User: How can a nanobody grip a site where greasy side chains lie among charges, amides and exposed backbone? The target is the molybdopterin synthase sulfur carrier subunit from Chloroflexota.

Target sequence: MITVTVRFFAGHRDIVGRAEAQYTLTEGTTLGQLWEQLIAEYPRLAGYTGRLLFAVNQQFAQPATVLSDGDEVAFIPPVSGGRSDDV

Starting nanobody: QVQLVESGGGLVQAGGSLRLSCVVSGSVSNIFLTGWYRQAPGKQRELVAAILGGGSTKYVDSVKGRFTISKDNAKKTVYLQMNSLKPEDTADYFCNLIWEDGPFGEVWGQGTQVTVSS

Backbone model:
């Protein structure tokens, strides 16, 4: 098991209700799998899929990135430019 | 009271270069991300380039190899060097800043117009 800290910004922070949270994950969990777990917990996040930036430990990362114990993860939402937030 | 002021836009011929500047004014610490976005007439605003506080950069595919984002922390300025400009780069360019100090912090500049003529 690994523990990671997730940072929430902008609309993600509004949906989740906090700036950060810790998650305990199975070893070998990827960044994309963590995103899917967050959608299961907070269904309103689903509209951001495919439109957000990922970062791990202050480095831009890809969904296939395997997470390690103690990682800081950021899901950076896209700019809301004239679209409704998919409602 | 954080504000962003963009400059450096203008009219340029295709193949030319421009350097955009985004000056950060006001008191802010723990800058997480600074980005350049663009919006062409009738289009949605899209990411162009972003730089994290630690220096990691990301670019949209259409500008890779032509545009370079950089920062000068002493001048509180973020730059976008735009080379080999194409008519499809024509847009309003906006600077964005996200910081982690206190409550949620995000701010936008008013934009600077870039027009690339053929």
């Amino acid at each position: 098991m690994i523990t990671v800290t997730v940072r929430f910004f902008a609309g993600h922070r509004d949906i989740v209700g906090r700036a950060e949270a810790q998650y305990t994950l199975t070893e070998g969990t990827t960044l994309g799998q963590l995103w899917e777990q967050l959608i299961a917990e907070y269904p309103r996040l689903a509209g951001y899929t495919g439109r957000l930036l990922f970062a791990v430990n202050q480095q831009f990362a890809q969904p296939a990135t395997v997470l390690s114990d103690g990682d800081e993860v950021a899901f950076i939402p896209p700019v809301s430019g004239g679209r409704s937030d998919d409602v | 009271q954080v504000q962003l002021v963009e400059s450096g836009g203008g009219l340029v011929q295709a193949g030319g270069s421009l350097r955009l500047s985004c000056v950060v004014s006001g008191s802010v610490s723990n800058i997480f991300l600074t980005g350049w976005y663009r919006q062409a007439p009738g289009k949605q605003r899209e990411l162009v380039a972003a730089i994290l506080g630690g220096g990691s950069t990301k670019y949209v595919d259409s500008v890779k190899g032509r545009f370079t984002i950089s920062k000068d922390n002493a001048k509180k300025t973020v730059y976008l060097q735009m080379n080999s400009l194409k008519p499809e780069d024509t847009a309003d360019y906006f600077c964005n800043l996200i910081w982690e100090d206190g409550p949620f912090g995000e701010v936008w500049g008013q934009g600077t117009q870039v027009t690339v003529s053929s």

Model: It has to cover target residues such as Phe9, Phe60, Ile76 and Val79 while leaving water or a partner for polar ones such as Arg7, Arg13 and Gln58. All structures here are computed, and binding effects come from a model's assessment of the interface, not from measurement. Numbering runs sequentially along each chain, with no antibody scheme. Each design builds on the current lead, initially the starting nanobody, and replacements are always in the binder.

User: What happens with Gly54Leu and Thr57Trp in CDR2, plus Phe104Val in CDR3?

Model: This design is disfavored by the calculation. Binder Phe104 originally rests against target Phe9, Ala10 and Arg13, while Gly54 and Thr57 only graze target Gln58 and Phe60, respectively. The variant has no reliable pose. Losing the ring or crowding CDR2 could each be responsible.

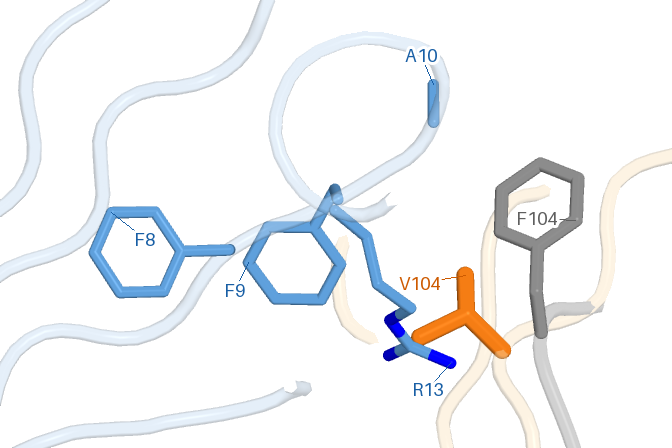
Phe104Val is overlaid on the earlier pose, with the old side chain gray, the new one orange, and target Phe9, Ala10 and Arg13 blue. Here and below, any dashes link polar atoms that lie close in one sampled model; the description keeps to bonds found in a majority of the models.

User: And Glu100Asp, in CDR3?

Model: The calculation is essentially indifferent, so Glu100 stays. Both acids form a salt bridge with target Arg7, which suggests that this pairing tolerates a side chain one carbon shorter.

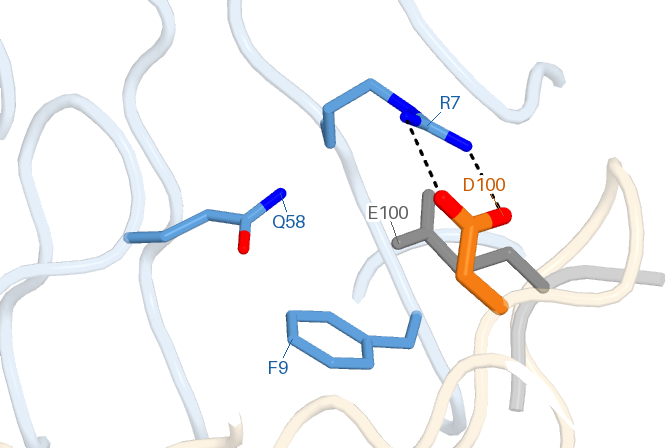
Glu100Asp is shown with target Arg7, Phe9 and Gln58.

User: How does Leu33Lys in CDR1 fare alongside Phe104Leu?

Model: The pair is disfavored and is dropped. Binder Leu33 lies against target Phe60 and Ile76, a nonpolar patch where burying a charge would probably be costly. Leucine at 104 also lacks the ring that meets target Phe9, Ala10 and Arg13. With no dependable placement for the variant, either explanation is tentative.

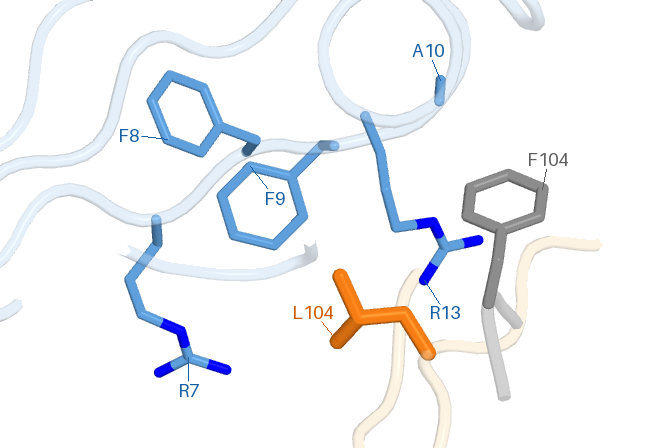
Phe104Leu appears beside target Phe9, Ala10 and Arg13.

User: What about Ser56His in CDR2?

Model: It comes out about even, leaving the current lead unchanged. Binder Ser56 touches target Gln59 and hydrogen bonds to the backbone of target Phe60. Histidine keeps both interactions and also leans on Phe60, without evident benefit.

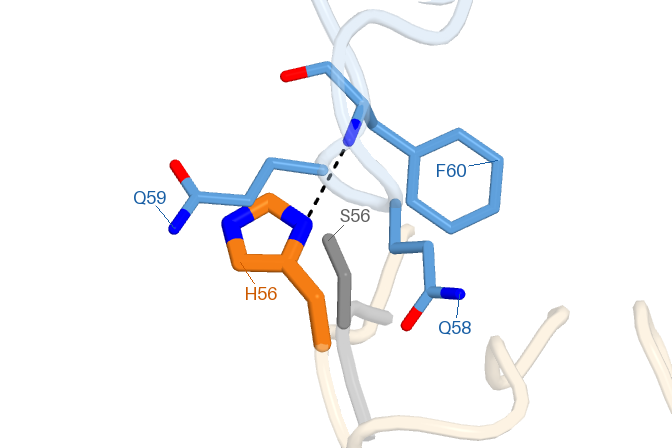
Ser56His is drawn with target Gln58, Gln59 and Phe60.

User: Suppose CDR1 takes Phe32Tyr and Leu33Asp.

Model: The calculation disfavors that combination, and neither is kept. Binder Phe32 sits against target Phe9, Ala74 and Ile76, and its neighbor Leu33 covers target Phe60 and Ile76. A hydroxyl and a carboxylate would plausibly lose water there without finding partners, though the new geometry is too uncertain to tell.

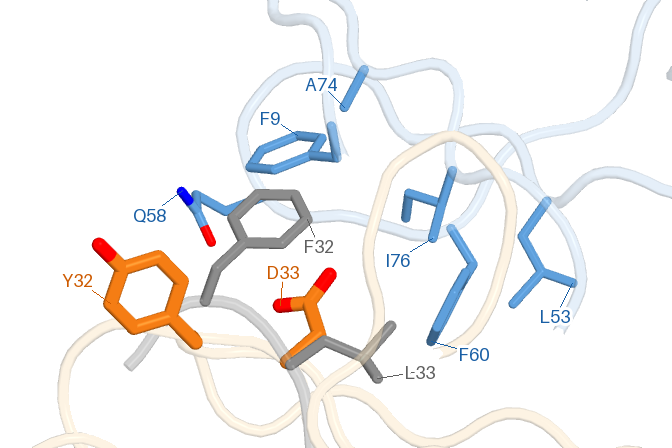
Phe32Tyr and Leu33Asp are overlaid on the earlier pose near target Phe9, Phe60, Ala74 and Ile76.

User: What does Glu106Pro do in CDR3?

Model: It is strongly favored by the calculation and becomes the current lead. The residue itself does little directly: glutamate skims target Ala10, and proline skims target Val79. Elsewhere in the loop, however, the backbones of binder Glu100 and Gly102 gain hydrogen bonds to target Arg13, and the backbone of binder Phe104 bonds to that of target Gly11. Proline restricts backbone rotation, so it may hold CDR3 in a shape that suits these helical target residues.

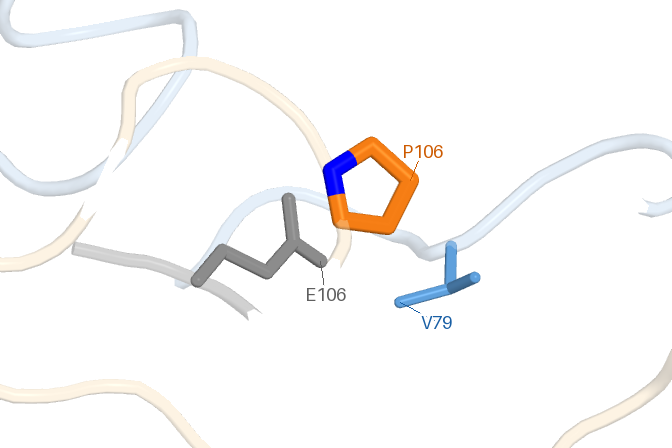
Glu106Pro is shown by target Val79, with the old binder overlaid on the new pose.

User: With Pro106 in place, what comes of Leu52Asn and Gly53Ser in CDR2?

Model: They are strongly disfavored, so the current lead stands. Binder Leu52 spans target Gln58, Gln59 and Phe60, while binder Gly53 just brushes that Gln58. The variant cannot be placed with confidence. Asparagine may give up useful nonpolar packing, or serine may strain the loop.

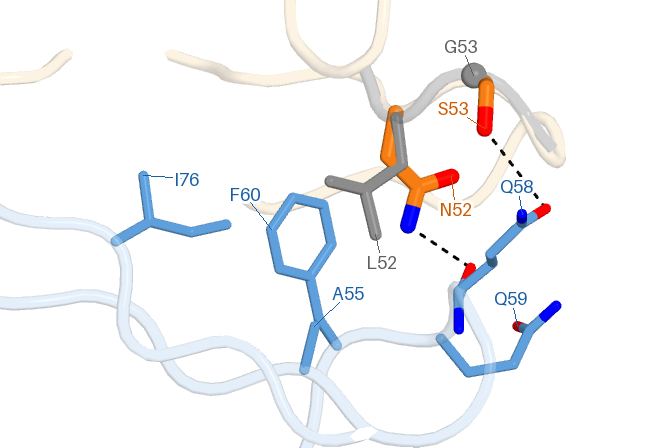
Leu52Asn and Gly53Ser appear with target Gln58, Gln59 and Phe60.

User: How about Leu52Ile, with Asn96Arg and Gly102Ser in CDR3?

Model: The calculation disfavors this set by a wide margin, and it is discarded. Binder Ile52 keeps target Gln58 and Phe60 but loses Gln59. Binder Asn96 hardly reaches target Val79, whereas arginine hydrogen bonds to the backbone of target Pro77. Binder Ser102 preserves the backbone bond to target Arg13, but Phe104 comes away from target Ala10. Lost packing may outweigh the new bond, though no single replacement can be blamed.

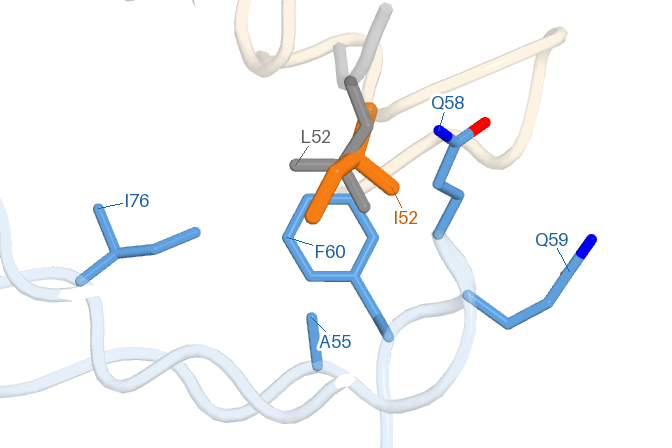
Leu52Ile is displayed among target Ala55, Gln58, Gln59 and Phe60.

User: What is the result of Gly53Arg in CDR2 with Ile98Leu in CDR3?

Model: This design is favored, and both replacements enter the current lead. Binder Leu98 contacts target Phe9, as isoleucine does. Binder Arg53 trades glycine's faint touch on target Gln58 for a position near target Arg7, a like charge that should repel it. Meanwhile, binder Phe32 gains contact with target Gln58, and binder Pro106 settles onto target Val79. A closer overall fit may be the reason, since the replaced residues' own contacts do not explain the gain.

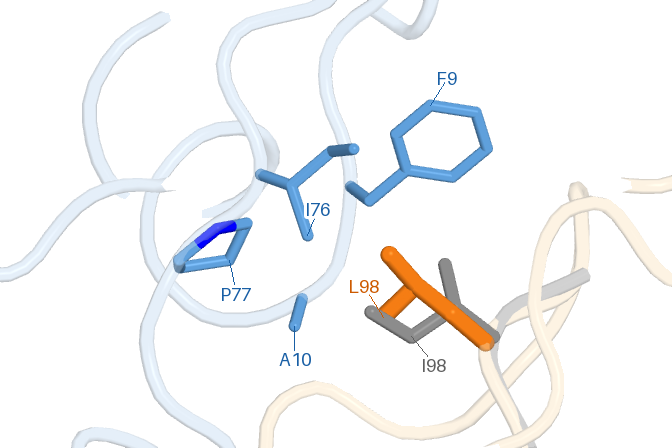
Ile98Leu is shown with target Phe9, Ala10, Ile76 and Pro77.

User: And Ala50Ser in CDR2, together with Phe104Leu and Gly105Arg in CDR3?

Model: These are heavily disfavored and are left behind. In the current lead, binder Phe104 lies on target Ala10, Arg13 and Asp14 and bonds to the Gly11 backbone. Binder Ala50 scarcely meets target Phe60, and binder Gly105 has no consistent partner. Removing the ring is thus a reasonable suspect, but no trustworthy pose is available to check.

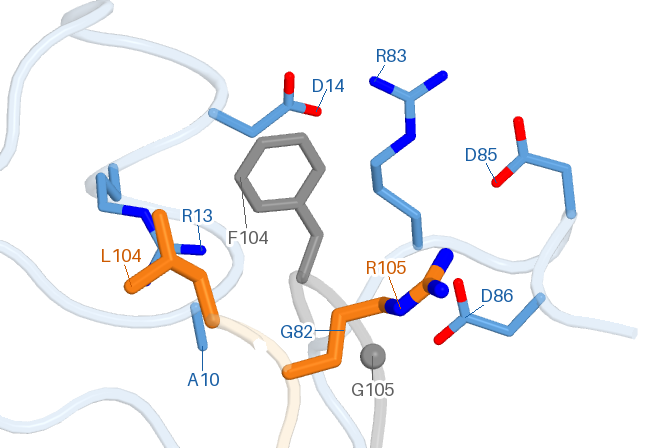
Phe104Leu and Gly105Arg are overlaid on the earlier pose near target Ala10, Arg13, Asp14 and Arg83.

User: What follows from Leu33Val, Asn96Gln and Leu98Gln?

Model: The calculation strongly disfavors them, and none carries forward. Binder Val33 loses target Phe60 and only grazes Ile76, while binder Gln96 loosens the contact that asparagine now makes with target Val79. Binder Gln98 exchanges packing against target Phe9 for a hydrogen bond to the backbone of target Pro77. That bond seems poor compensation for uncovering nonpolar surface.

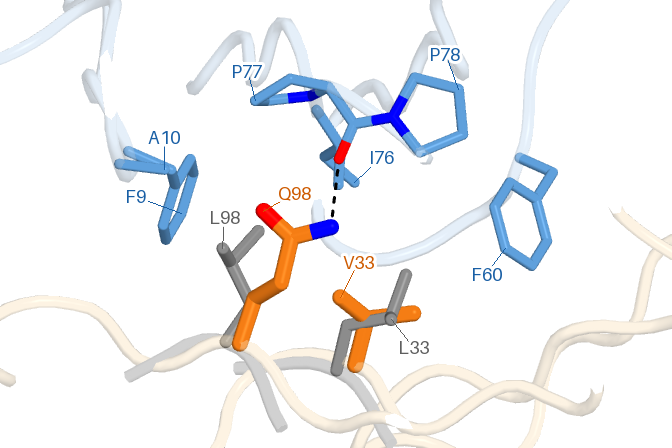
Leu98Gln and Leu33Val appear with target Phe9, Phe60, Ile76 and Pro77.

User: What about Phe104Tyr alone?

Model: Tyrosine is disfavored, so phenylalanine stays. The new ring still lies on target Arg13, but the contacts with target Ala10 and Asp14 and the backbone bond to Gly11 disappear. Binder Pro106 also slips off target Val79. Accommodating the hydroxyl apparently shifts the loop.

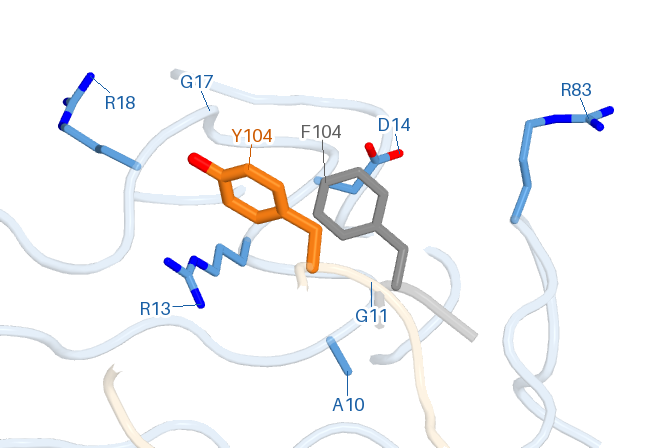
Phe104Tyr is drawn beside target Ala10, Gly11, Arg13 and Asp14.

User: How do Gly54Arg and Ser56Asp in CDR2 fare with Gly105Gln in CDR3?

Model: The calculation favors them, making this the current lead. Binder Arg54 keeps glycine's backbone hydrogen bond to target Gln58 and adds packing against it. Binder Asp56 retains serine's contacts with target Gln59 and the Phe60 backbone, and also presses against Phe60. Position 105 still has no steady partner. In addition, the binder's Arg53 backbone bonds to target Gln58, and binder Leu98 reaches target Ile76. CDR2 seems better seated, but the credit belongs to the set.

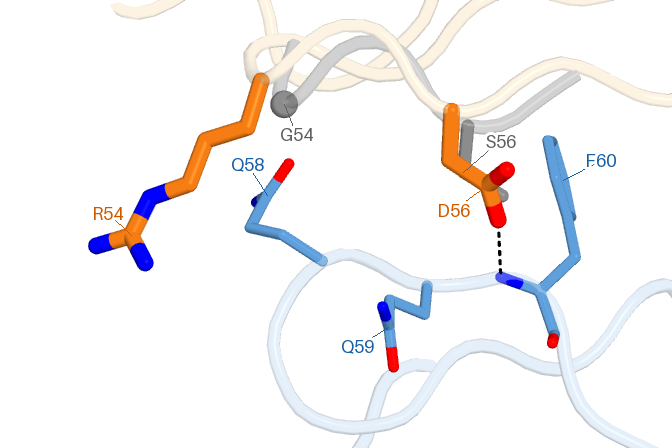
Ser56Asp and Gly54Arg are shown with target Gln58, Gln59 and Phe60.

User: What if Asp56Ser and Leu98Ile restore those two starting residues?

Model: The reversal is disfavored, and Asp56 and Leu98 remain. Binder Ser56 keeps its hydrogen bond but loses packing against target Phe60, and binder Ile98 keeps target Phe9 but loses Ile76. The backbone bond from binder Arg54 to target Gln58 also goes. At least one of Asp56 and Leu98 appears to matter, though this design cannot say which.

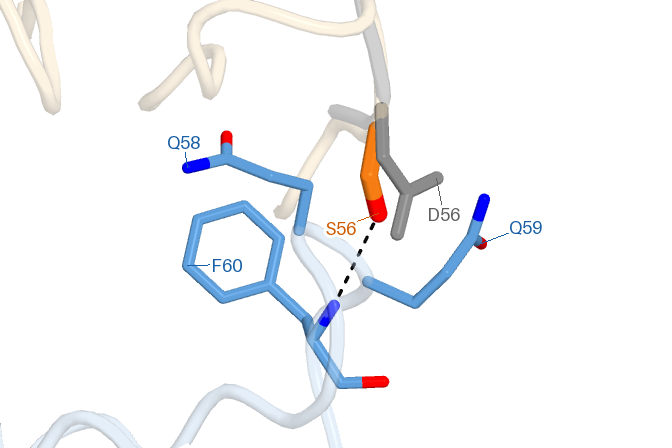
Asp56Ser appears beside target Gln58, Gln59 and Phe60.

User: What happens with Lys58Glu in CDR2, plus Glu100Leu and Phe104Tyr?

Model: That design is strongly disfavored and set aside. Binder Glu58 keeps lysine's contact with target Phe60 but loses target Leu53. Binder Leu100 rests on target Arg7 and Phe9 and removes a like charge near target Glu20, but forfeits the Arg7 salt bridge. Binder Tyr104 loses target Ala10 and Gly11, and Leu98 leaves target Ile76. A new backbone bond from binder Trp99 to target Arg13 evidently cannot offset these losses.

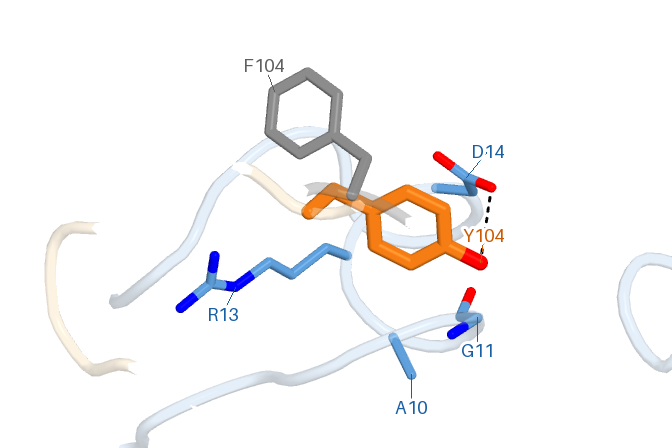
Phe104Tyr is shown with target Ala10, Gly11, Arg13 and Asp14, with the old binder overlaid on the new pose.

User: And Leu33Val by itself?

Model: The calculation disfavors it, so leucine is retained. Valine touches target Ile76 but no longer Phe60, probably because it is shorter. Binder Leu52 gains target Ala55, and binder Leu98 shifts from target Ile76 to Pro77, apparently without making up the difference.

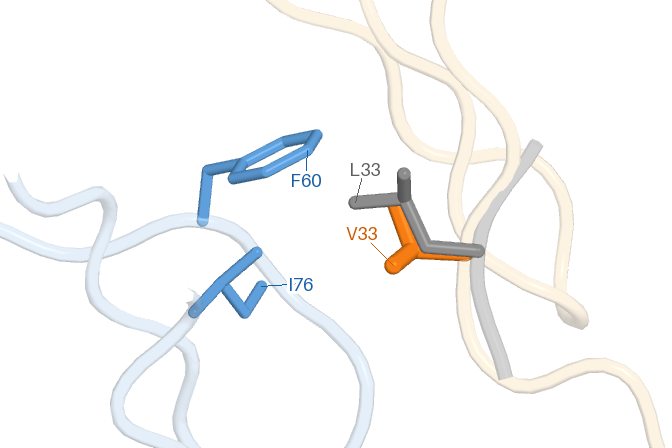
Leu33Val is displayed with target Phe60 and Ile76.

User: What does Phe104Arg do?

Model: Arginine is disfavored by the calculation, and the current lead holds. It keeps contact with target Asp14 and forms salt bridges with target Asp14 and Asp86, but loses the packing on target Ala10 and Arg13 and the backbone bond to Gly11. Charge pairs must compete with water, so they may be worth less here than the ring's fit.

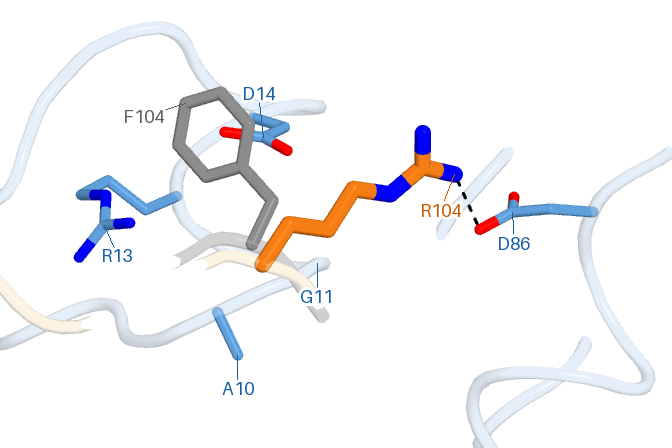
Phe104Arg appears among target Ala10, Gly11, Arg13, Asp14 and Asp86.

User: Which design comes out best overall, and what does this target want from a binder?

Model: The best carries Gly53Arg, Gly54Arg, Ser56Asp, Ile98Leu, Gly105Gln and Glu106Pro. It is strongly favored over the start, and its interface is predicted with confidence.

Final nanobody: QVQLVESGGGLVQAGGSLRLSCVVSGSVSNIFLTGWYRQAPGKQRELVAAILRRGDTKYVDSVKGRFTISKDNAKKTVYLQMNSLKPEDTADYFCNLLWEDGPFQPVWGQGTQVTVSS

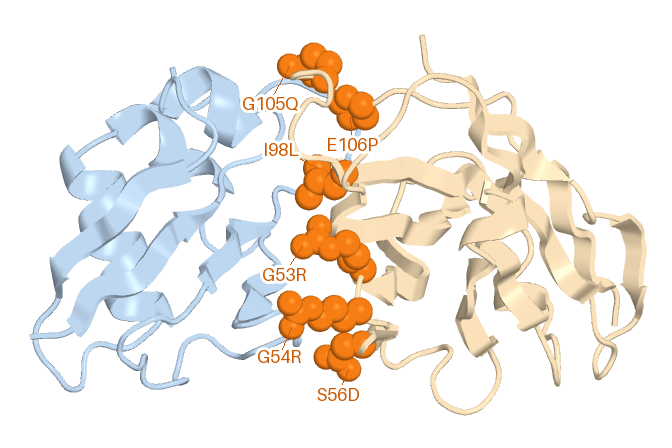
The whole final complex shows the target in pale blue and the binder in pale orange, with side chains that differ from the start as orange spheres.

The predictions favor a nonpolar center, with binder Phe32, Leu33, Leu52 and Leu98 covering target Phe9, Phe60, Ala74 and Ile76, while framework Tyr37 and Trp108 meet target Val79. Leucine is preferred to valine at 33; the evidence at 32, 52 and 98 comes only from combined replacements.

In CDR3, they favor proline at 106, probably for loop shape, and phenylalanine at 104, along with backbone hydrogen bonds to target Gly11 and Arg13. Either acid at 100 can pair with target Arg7, at least in the starting nanobody. In CDR2, the favored combination sets binder Arg53 and Arg54 against target Gln58, binder Asp56 against target Gln59 and Phe60, and binder Lys58 on target Leu53 and Phe60.

The predictions argue against polar or shorter side chains in the nonpolar center, against tyrosine or arginine at 104, and, less directly, against leucine or valine there. Designs that gain a hydrogen bond or salt bridge while giving up packing at this site are predicted to bind less well.